Side-chain swaps in a nanobody modelled against a cyclophilin-like protein

The target was a cyclophilin-like domain-containing protein from Coriobacteriia.

Target sequence: MASQVVLTVGGRAFSATLEDNAATRALTAMLPMTVTMSELNGNEKYCYLESSLPARAERVGSIQAGDIMLFGSDCLVVFYQSFSTGYSYTRLGHIDDAAGLADAVGSGDVEASWQLA

Starting nanobody (VHH), numbered sequentially: QLQLQESGPGLVKPSETLSLTCTVSGGSVSNRNYIWSWIRQPPGKGLEWIGHITGGRDTDYNPSLENRVTISVDTSKNQFSLKLSSVTAADTAVYYCARGFRGGATPLDFDYRGQGTLVTVSS

Folding the sequences together gives this model.
């Protein structure tokens, strides 16, 4: 059963649908949380979690804006641009409607609130 | 200012384990923003990604090699290492260590690379 979460950044709320896997079950057990998410590459915001999640990384091929991924076992990533990648991620979920996400997250570090819906 | 230097034996016998070390200076192998990779180029062929290890110690390997590859980190020496077991003549190549970022287009996207070291698998 997929879970719903709400990501609040830049004063805006974004609903996201999580995959149903071991990593997302561990992630939802940490919620609610408020973290600073850092900028990388002009296409992602990320943070390092205080504990590792059970990762099952795969070659995803491409990223879509709104994708929520785990890099390694402890790096939570929200992508706000679409692009091709050769890197492996554990799929965590996707923001249901990513319109306005890039504007909301801005160009630098951003405070992000993660809550179960 | 970041420098990567491969070291290890240049000759390895078939069926044995190829073992290389990359010494990093001007940066830290523990920096989670980077990935630390091994790549190789067999004679007359293109670059092949072997695998990487993150500053957080997560590994990912080329599926064609994953049963034979171990990549590890020694933070006290600021080094990361490659072991490739059960080698054959097909493993003869120039081996490079490299630093990259996640979010690049391919695992061969990196900003620093060592000079490379030739490893020959021969009786």
């Amino acid at each position: 059963m997929a879970s719903q979460v709400v990501l609040t950044v830049g004063g805006r709320a974004f609903s996201a649908t999580l995959e149903d896997n071991a990593a997302t079950r561990a992630l939802t057990a940490m919620l609610p949380m408020t973290v600073t998410m850092s900028e990388l590459n002009g296409n992602e915001k990320y943070c390092y979690l205080e504990s590792s999640l059970p990762a099952r990384a795969e070659r995803v091929g491409s990223i879509q804006a709104g994708d929520i991924m785990l890099f390694g076992s402890d790096c939570l990533v929200v992508f706000y641009q679409s692009f091709s990648t050769g890197y492996s991620y554990t799929r965590l979920g996707h923001i249901d409607d990513a319109a306005g996400l890039a504007d909301a997250v801005g160009s630098g570090d951003v405070e992000a609130s993660w809550q179960l819906a | 200012q970041l420098q990567l230097q491969e070291s290890g034996p240049g000759l390895v016998k078939p069926s044995e384990t190829l073992s290389l070390t990359c010494t990093v200076s001007g940066g830290s192998v523990s920096n989670r923003n980077y990935i630390w990779s091994w790549i190789r180029q067999p004679p007359g062929k293109g670059l092949e990604w072997i695998g990487h290890i993150t500053g957080g110690r997560d590994t990912d390997y080329n599926p064609s090699l994953e049963n034979r590859v171990t990549i590890s980190v020694d933070t006290s020496k600021n080094q990361f290492s490659l072991k490739l077991s059960s080698v054959t003549a097909a493993d003869t190549a120039v081996y490079y260590c490299a630093r990259g970022f996640r979010g690049g287009a391919t695992p061969l996207d990196f900003d620093y690379r060592g000079q490379g070291t030739l490893v020959t698998v021969s009786s």

All structures were generated by a model, and the effects on binding were predicted from them rather than measured.

The first mutant carried Arg102→Ile in CDR3, with the starting nanobody as the reference. Arg102 lay against target Leu40, Tyr46 and Phe71, formed a salt bridge with Glu44 and hydrogen-bonded through its backbone to Asn41. The swap was predicted to weaken binding. No reliable pose emerged, but isoleucine has no polar side-chain group and probably left target Glu44 without a partner.

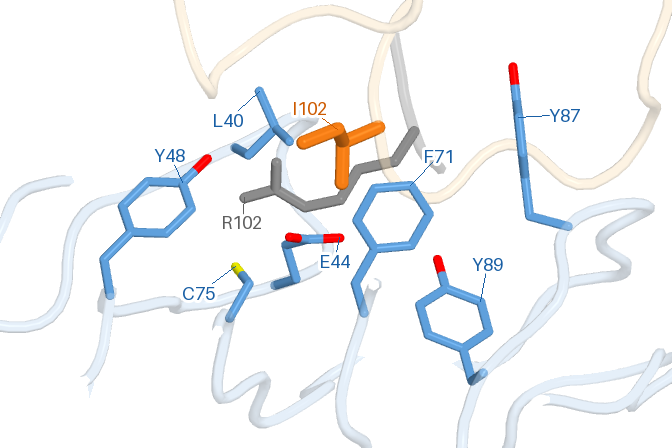
Arg102→Ile laid onto the reference pose, with the old side chain in gray, the new one in orange and target residues, including Leu40, Glu44 and Phe71, in blue. Dashes in these pictures mark polar contacts in a single prediction; the text goes by what most predictions agree on, which may be fewer bonds.

Tyr61→Asp altered a CDR2 residue whose backbone hydrogen-bonded to target Arg59. The calculation disfavored this mutant and could not place it with confidence. A backbone bond need not depend on the side chain, so that contact does not explain the result.

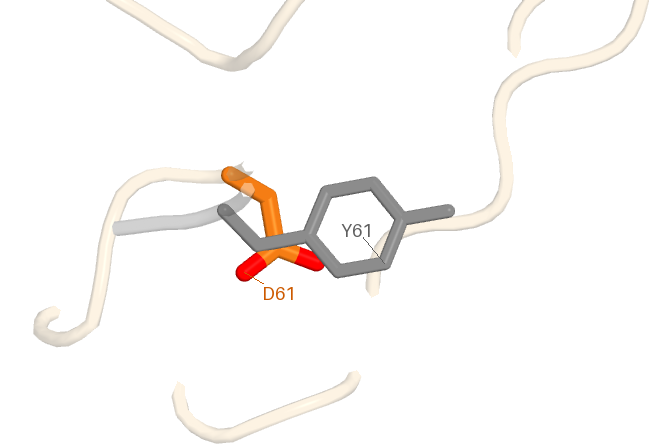
Tyr61→Asp, with no target residue near enough to be drawn.

In CDR3, Ala105→Ser added a hydroxyl to a residue that shared a backbone-to-backbone hydrogen bond with target Gly86. The swap was predicted to be tolerated, with no clear change in binding, and was not kept. Ser105 only grazed target Ser84 and Gly86, which suggests that the hydroxyl found little to do.

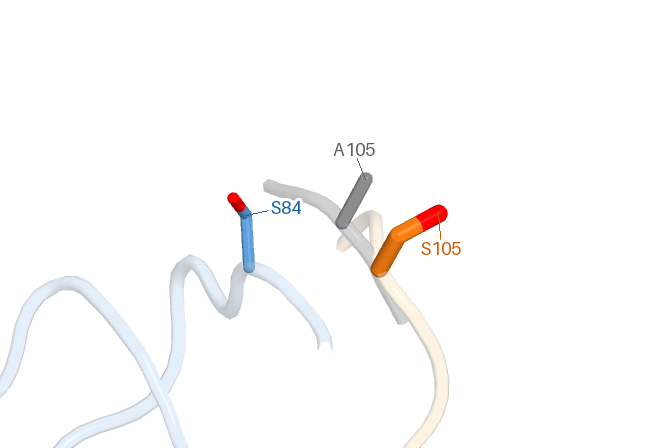
Ala105→Ser beside target Ser84.

Thr106→Phe and Pro107→Gln were made together in CDR3. Thr106 had lightly touched target Gly86 and Tyr87, and Pro107 had rested on Gly86. By the model, the double mutant was less likely to bind. Its pose was uncertain, and this comparison alone could not divide the effect between the swaps.

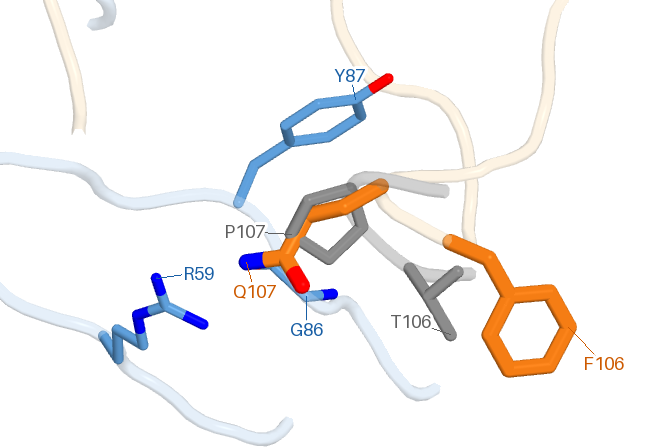
Thr106→Phe and Pro107→Gln with target Arg59, Gly86 and Tyr87.

Phe101→Arg replaced a CDR3 aromatic residue that met the target through a backbone hydrogen bond to Tyr87. It was predicted to strengthen binding, and the mutant became the reference. Arg101 retained that bond and also lay against target Leu40. Its long, flexible side chain may have reached a surface that the rigid ring could not.

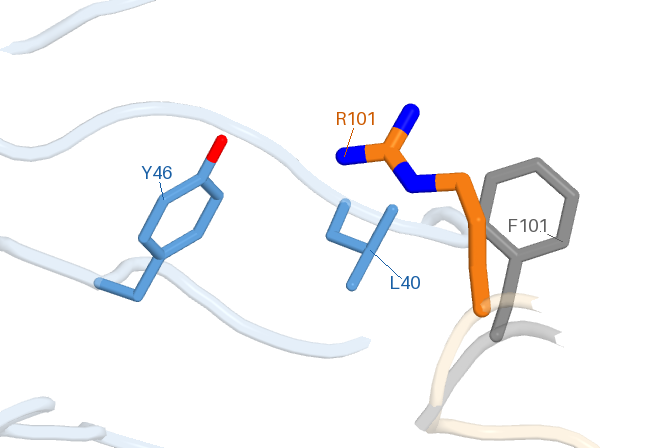
Phe101→Arg with target Leu40 and Tyr46.

On this background, Thr106→Leu changed the threonine that skimmed target Gly86 and Tyr87. The swap was predicted to be severely damaging. No dependable complex was obtained, but a small or polar side chain may matter here for the shape of CDR3, despite making so little contact.

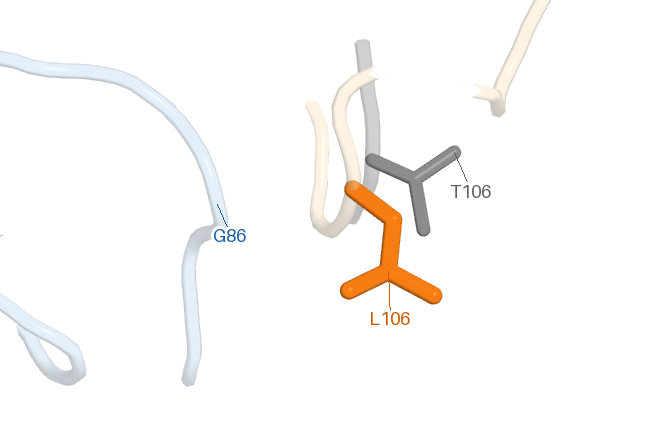
Thr106→Leu near target Gly86.

The next mutant combined Asp58→Asn in CDR2 with Ala105→His in CDR3. Asp58 sat against target Gly72 and Ser73 and hydrogen-bonded to the backbone and side chain of Ser73, close to the like charge of target Asp74. Ala105 bonded to the backbone of target Gly86. The calculation strongly disfavored the pair and left its placement unresolved. Any relief of charge repulsion was apparently outweighed, whether by altered bonding at position 58 or by added bulk at 105.

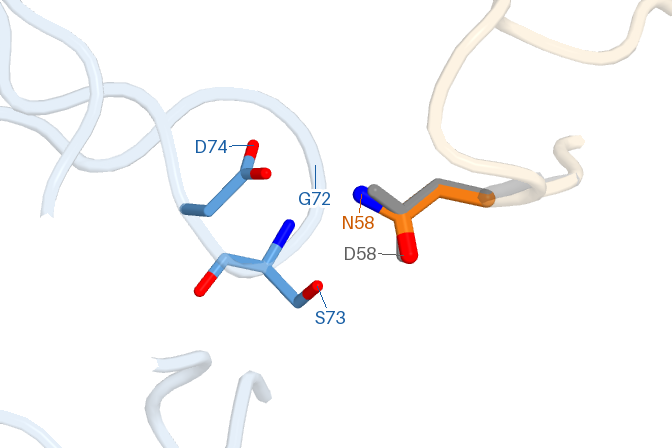
Asp58→Asn laid onto the reference pose, with target Gly72, Ser73 and Asp74.

Thr106→Phe was then made alone, at the position bordering target Gly86 and Tyr87. Binding was predicted to weaken, and no trustworthy pose was found. Phenylalanine could thus have contributed to the result of the earlier Phe106/Gln107 mutant. It cost less than the smaller leucine, so size alone does not account for this position.

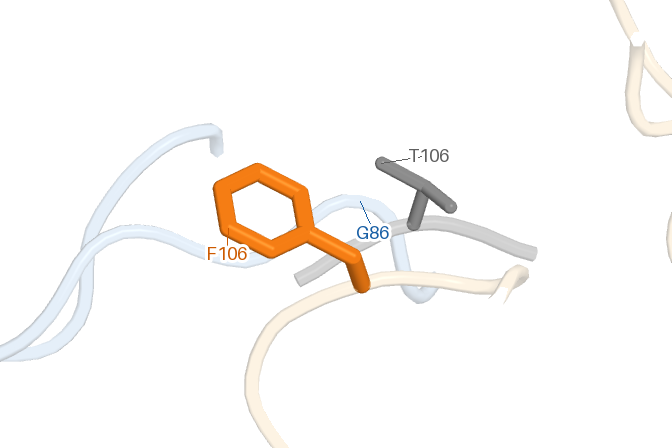
Thr106→Phe near target Gly86.

Arg102→Val was paired with Thr106→Tyr. In the reference, Arg102 contacted target Leu40, Phe71 and Tyr87 and kept its links to Asn41 and Glu44, while Thr106 brushed target Gly86 and Tyr87. This mutant was much less likely to bind, by the model, and had no well-defined pose. Losing the salt bridge and placing a ring at 106 were both plausible causes, though neither swap was tested alone.

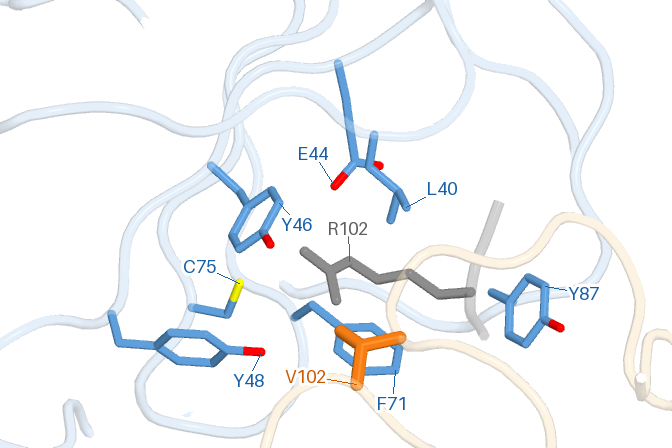
Arg102→Val laid onto the reference pose, among target residues including Leu40, Glu44, Tyr46 and Phe71.

Asp109→Pro affected a CDR3 residue in only marginal contact with target Tyr87. The swap was predicted to weaken binding greatly. The mutant could not be positioned reliably, and so slight a contact does not explain the loss. Proline restricts the backbone and lacks an amide hydrogen, so it may have distorted the loop.

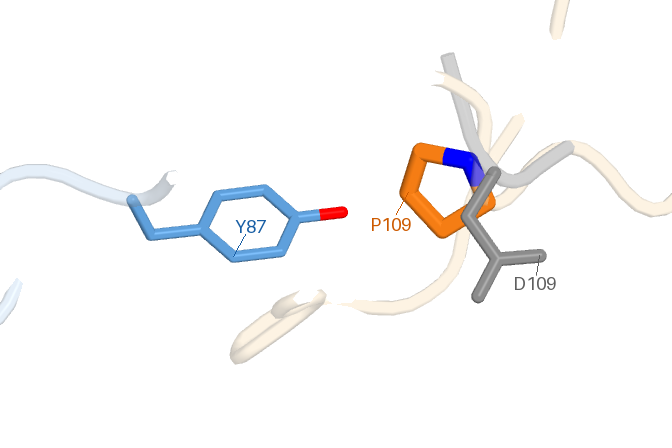
Asp109→Pro laid onto the reference pose, near target Tyr87.

In CDR1, Arg32→Gly removed a side chain that lay on target Tyr48 and formed a salt bridge with Asp74. The backbone of Arg32 also hydrogen-bonded to that tyrosine. The mutant was heavily disfavored by the calculation, with no settled binding mode. Glycine can supply neither the packing nor the charge, which probably deprived CDR1 of its anchor.

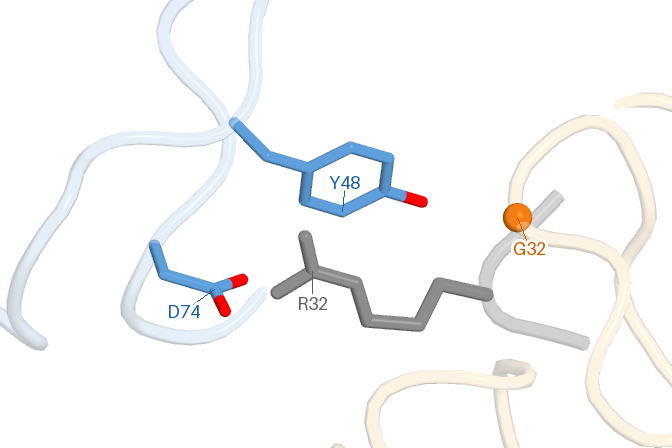
Arg32→Gly with target Tyr48 and Asp74.

Gly104→Ala added a methyl group where CDR3 passed lightly over target Asn41, Thr85, Gly86 and Tyr87. This was predicted to be highly damaging. The model gave no credible arrangement to inspect, but the loop may need either the close approach or the backbone angles that glycine allows.

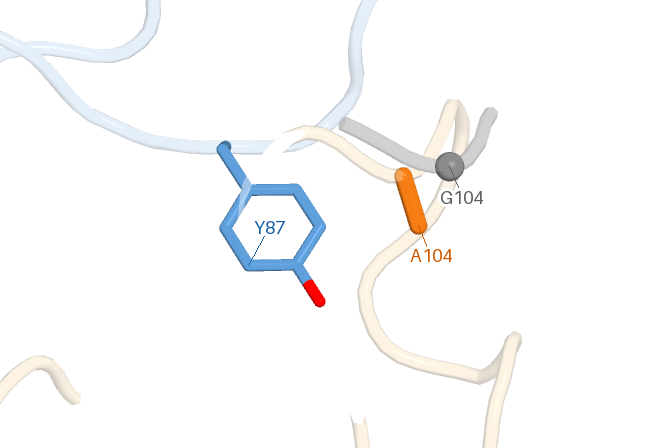
Gly104→Ala beside target Tyr87.

Gly104→Gln put a longer, polar side chain at the same site, next to the same target loops. The model made binding far less likely here too, and the pose was again doubtful. Similar results for such different side chains suggest a need for glycine itself.

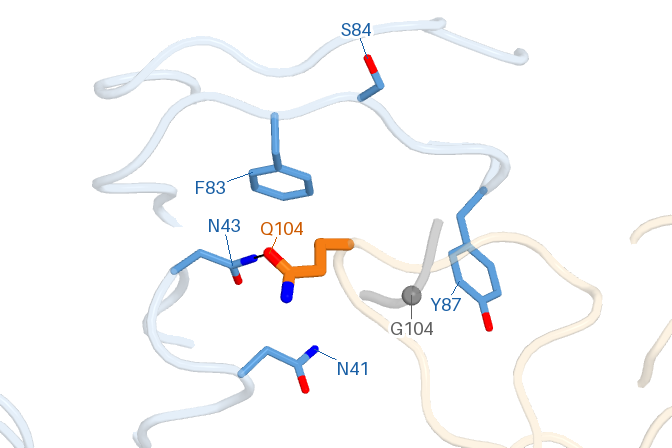
Gly104→Gln with target Asn41, Asn43, Phe83, Ser84 and Tyr87.

Arg102→His exchanged the arginine that lay against target Leu40, Phe71 and Tyr87, bonded through its backbone to Asn41 and paired with Glu44. The swap was predicted to be advantageous and joined Arg101 in the reference. His102 nestled against target Leu40, Tyr46 and Phe71 and hydrogen-bonded to Glu44, while binder Arg101 gained a hydrogen bond to target Tyr46. The compact imidazole ring probably suited these aromatic surroundings while still giving the glutamate a polar partner.

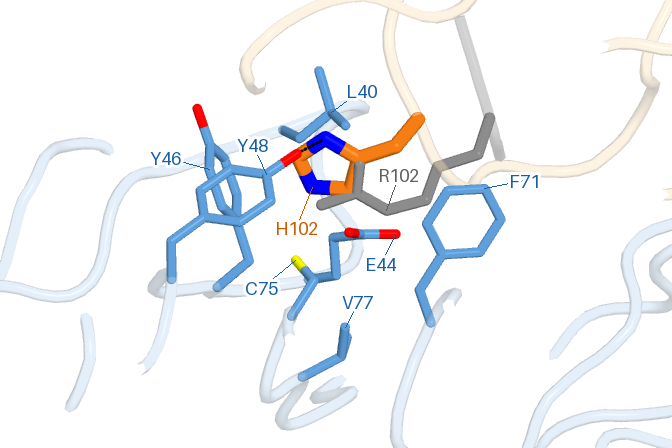
Arg102→His among target residues including Leu40, Glu44, Tyr46 and Phe71.

Gly103→Arg changed the adjacent CDR3 residue, which had made only glancing contact with target Asn41, Glu44, Tyr87 and Tyr89. The calculation disfavored it. Arg103 pressed against target Leu40, Phe71, Tyr87 and Tyr89, formed a salt bridge with Glu44, and hydrogen-bonded to Tyr89 and, through its backbone, to Asn41. However, binder Arg101 lost its contacts with target Leu40 and Tyr46. The new arginine may have competed for a site that its neighbors already served, disrupting more than it added.

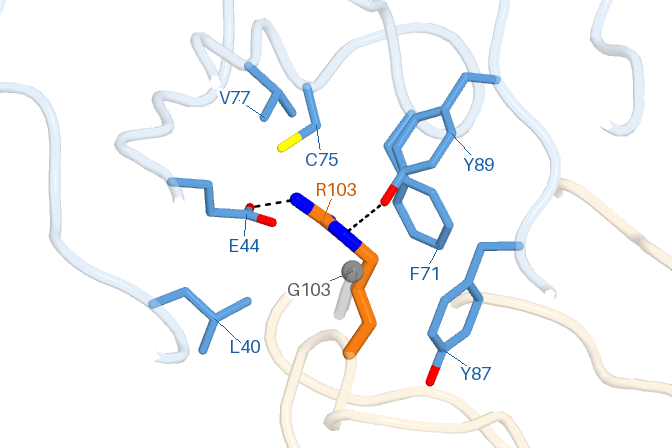
Gly103→Arg among target residues including Leu40, Glu44, Phe71, Tyr87 and Tyr89.

Another mutant joined Arg32→Leu with His102→Tyr. Arg32 had engaged target Tyr48 and Asp74, and His102 had bonded to target Glu44 amid Leu40, Tyr46 and Phe71. Together the swaps were predicted to weaken binding sharply, and no reliable complex was produced. Leucine cannot form the salt bridge, and tyrosine may be too long to bond as histidine did, but their separate effects were unknown.

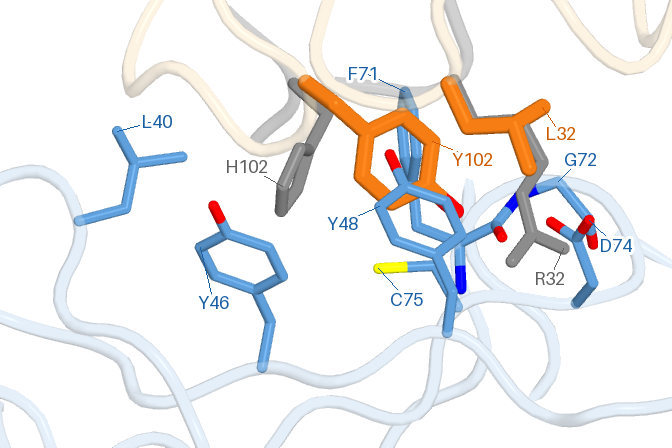
Arg32→Leu and His102→Tyr laid onto the reference pose, with target residues including Tyr46, Tyr48, Phe71 and Asp74.

Asn33→Leu in CDR1 was combined with Pro107→Thr in CDR3. Asn33, hydrogen-bonded to target Tyr46 in the starting design, by now only brushed Tyr46 and Tyr48, and Pro107 rested on target Gly86. The calculation favored this mutant, which became the reference. Leu33 remained in faint contact with the same tyrosines, whereas Thr107 lay against target Tyr87 as well as Gly86. That broader contact or a less constrained backbone may have helped, but neither swap could be credited individually.

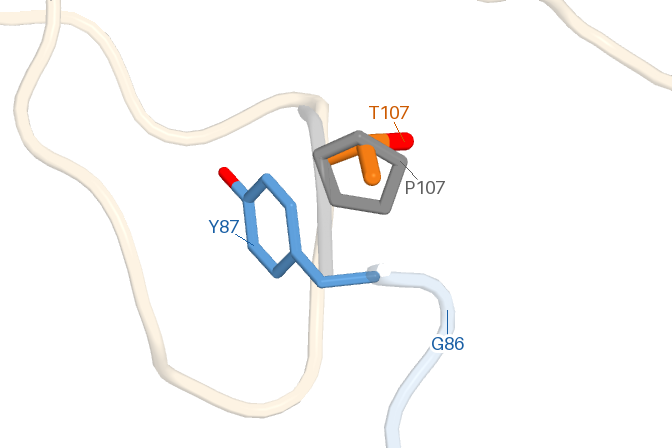
Pro107→Thr with target Gly86 and Tyr87.

His102→Leu replaced a residue that now contacted target Leu40, Tyr46, Phe71 and Cys75 and hydrogen-bonded to Glu44 and, through its backbone, to Asn41. By the model, the mutant was far less likely to bind. Its pose was undetermined, but the result agreed with that for isoleucine in suggesting that hydrophobic packing is insufficient without a partner for target Glu44.

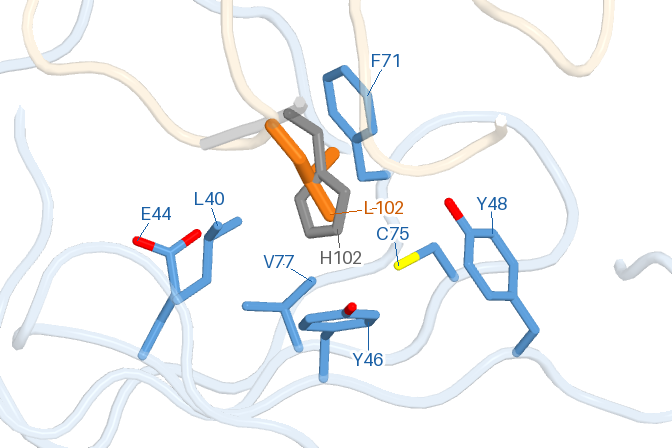
His102→Leu among target residues including Leu40, Glu44, Tyr46, Phe71 and Cys75.

The best design overall carried Asn33→Leu, Phe101→Arg, Arg102→His and Pro107→Thr. It was predicted to bind far better than the starting nanobody, and its interface was modelled with moderate confidence.

Final sequence: QLQLQESGPGLVKPSETLSLTCTVSGGSVSNRLYIWSWIRQPPGKGLEWIGHITGGRDTDYNPSLENRVTISVDTSKNQFSLKLSSVTAADTAVYYCARGRHGGATTLDFDYRGQGTLVTVSS

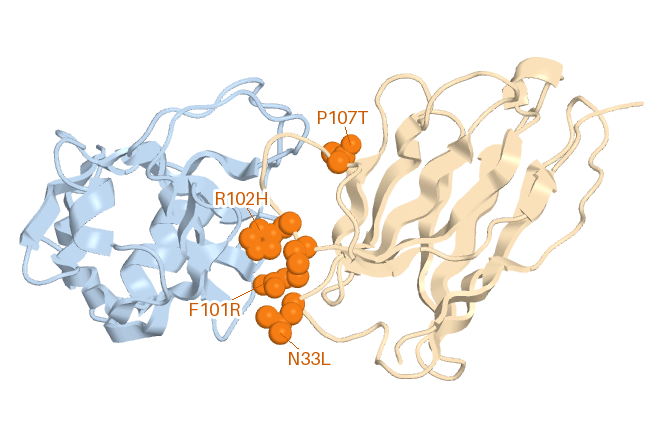
The whole final complex, with the target in pale blue, the binder in pale orange and the side chains that differ from the start as orange spheres.

Taken together, the predictions favored a binder that packs against target Leu40, Tyr46 and Phe71 while giving Glu44 a polar partner. At binder position 102, histidine did this best and arginine next best. Beside it, arginine was preferred to phenylalanine at 101, where it reached target Leu40 and Tyr46. Along the target loop from Thr85 to Tyr87, where the hydrogen bonds came from the binder's backbone, the calculation favored small residues: glycine at 104, alanine or serine at 105 and threonine at 106. Binder Thr107 was supported only in combination with Leu33.

Outside CDR3, the favored designs kept Arg32, long and positively charged, against target Tyr48 and Asp74, and Asp58 bonded to target Ser73, although Asp58 was never varied alone. Binder Ile35, His52 and Thr54 covered the target's aromatic patch at Phe71 and Tyr87, and binder Asp60 paired with target Arg59, but these positions were not varied. The predictions argued against aliphatic side chains at 102, arginine at 103, replacing the glycine at 104, bulky hydrophobic residues at 106, proline at 109, aspartate at 61 and losing the arginine at 32.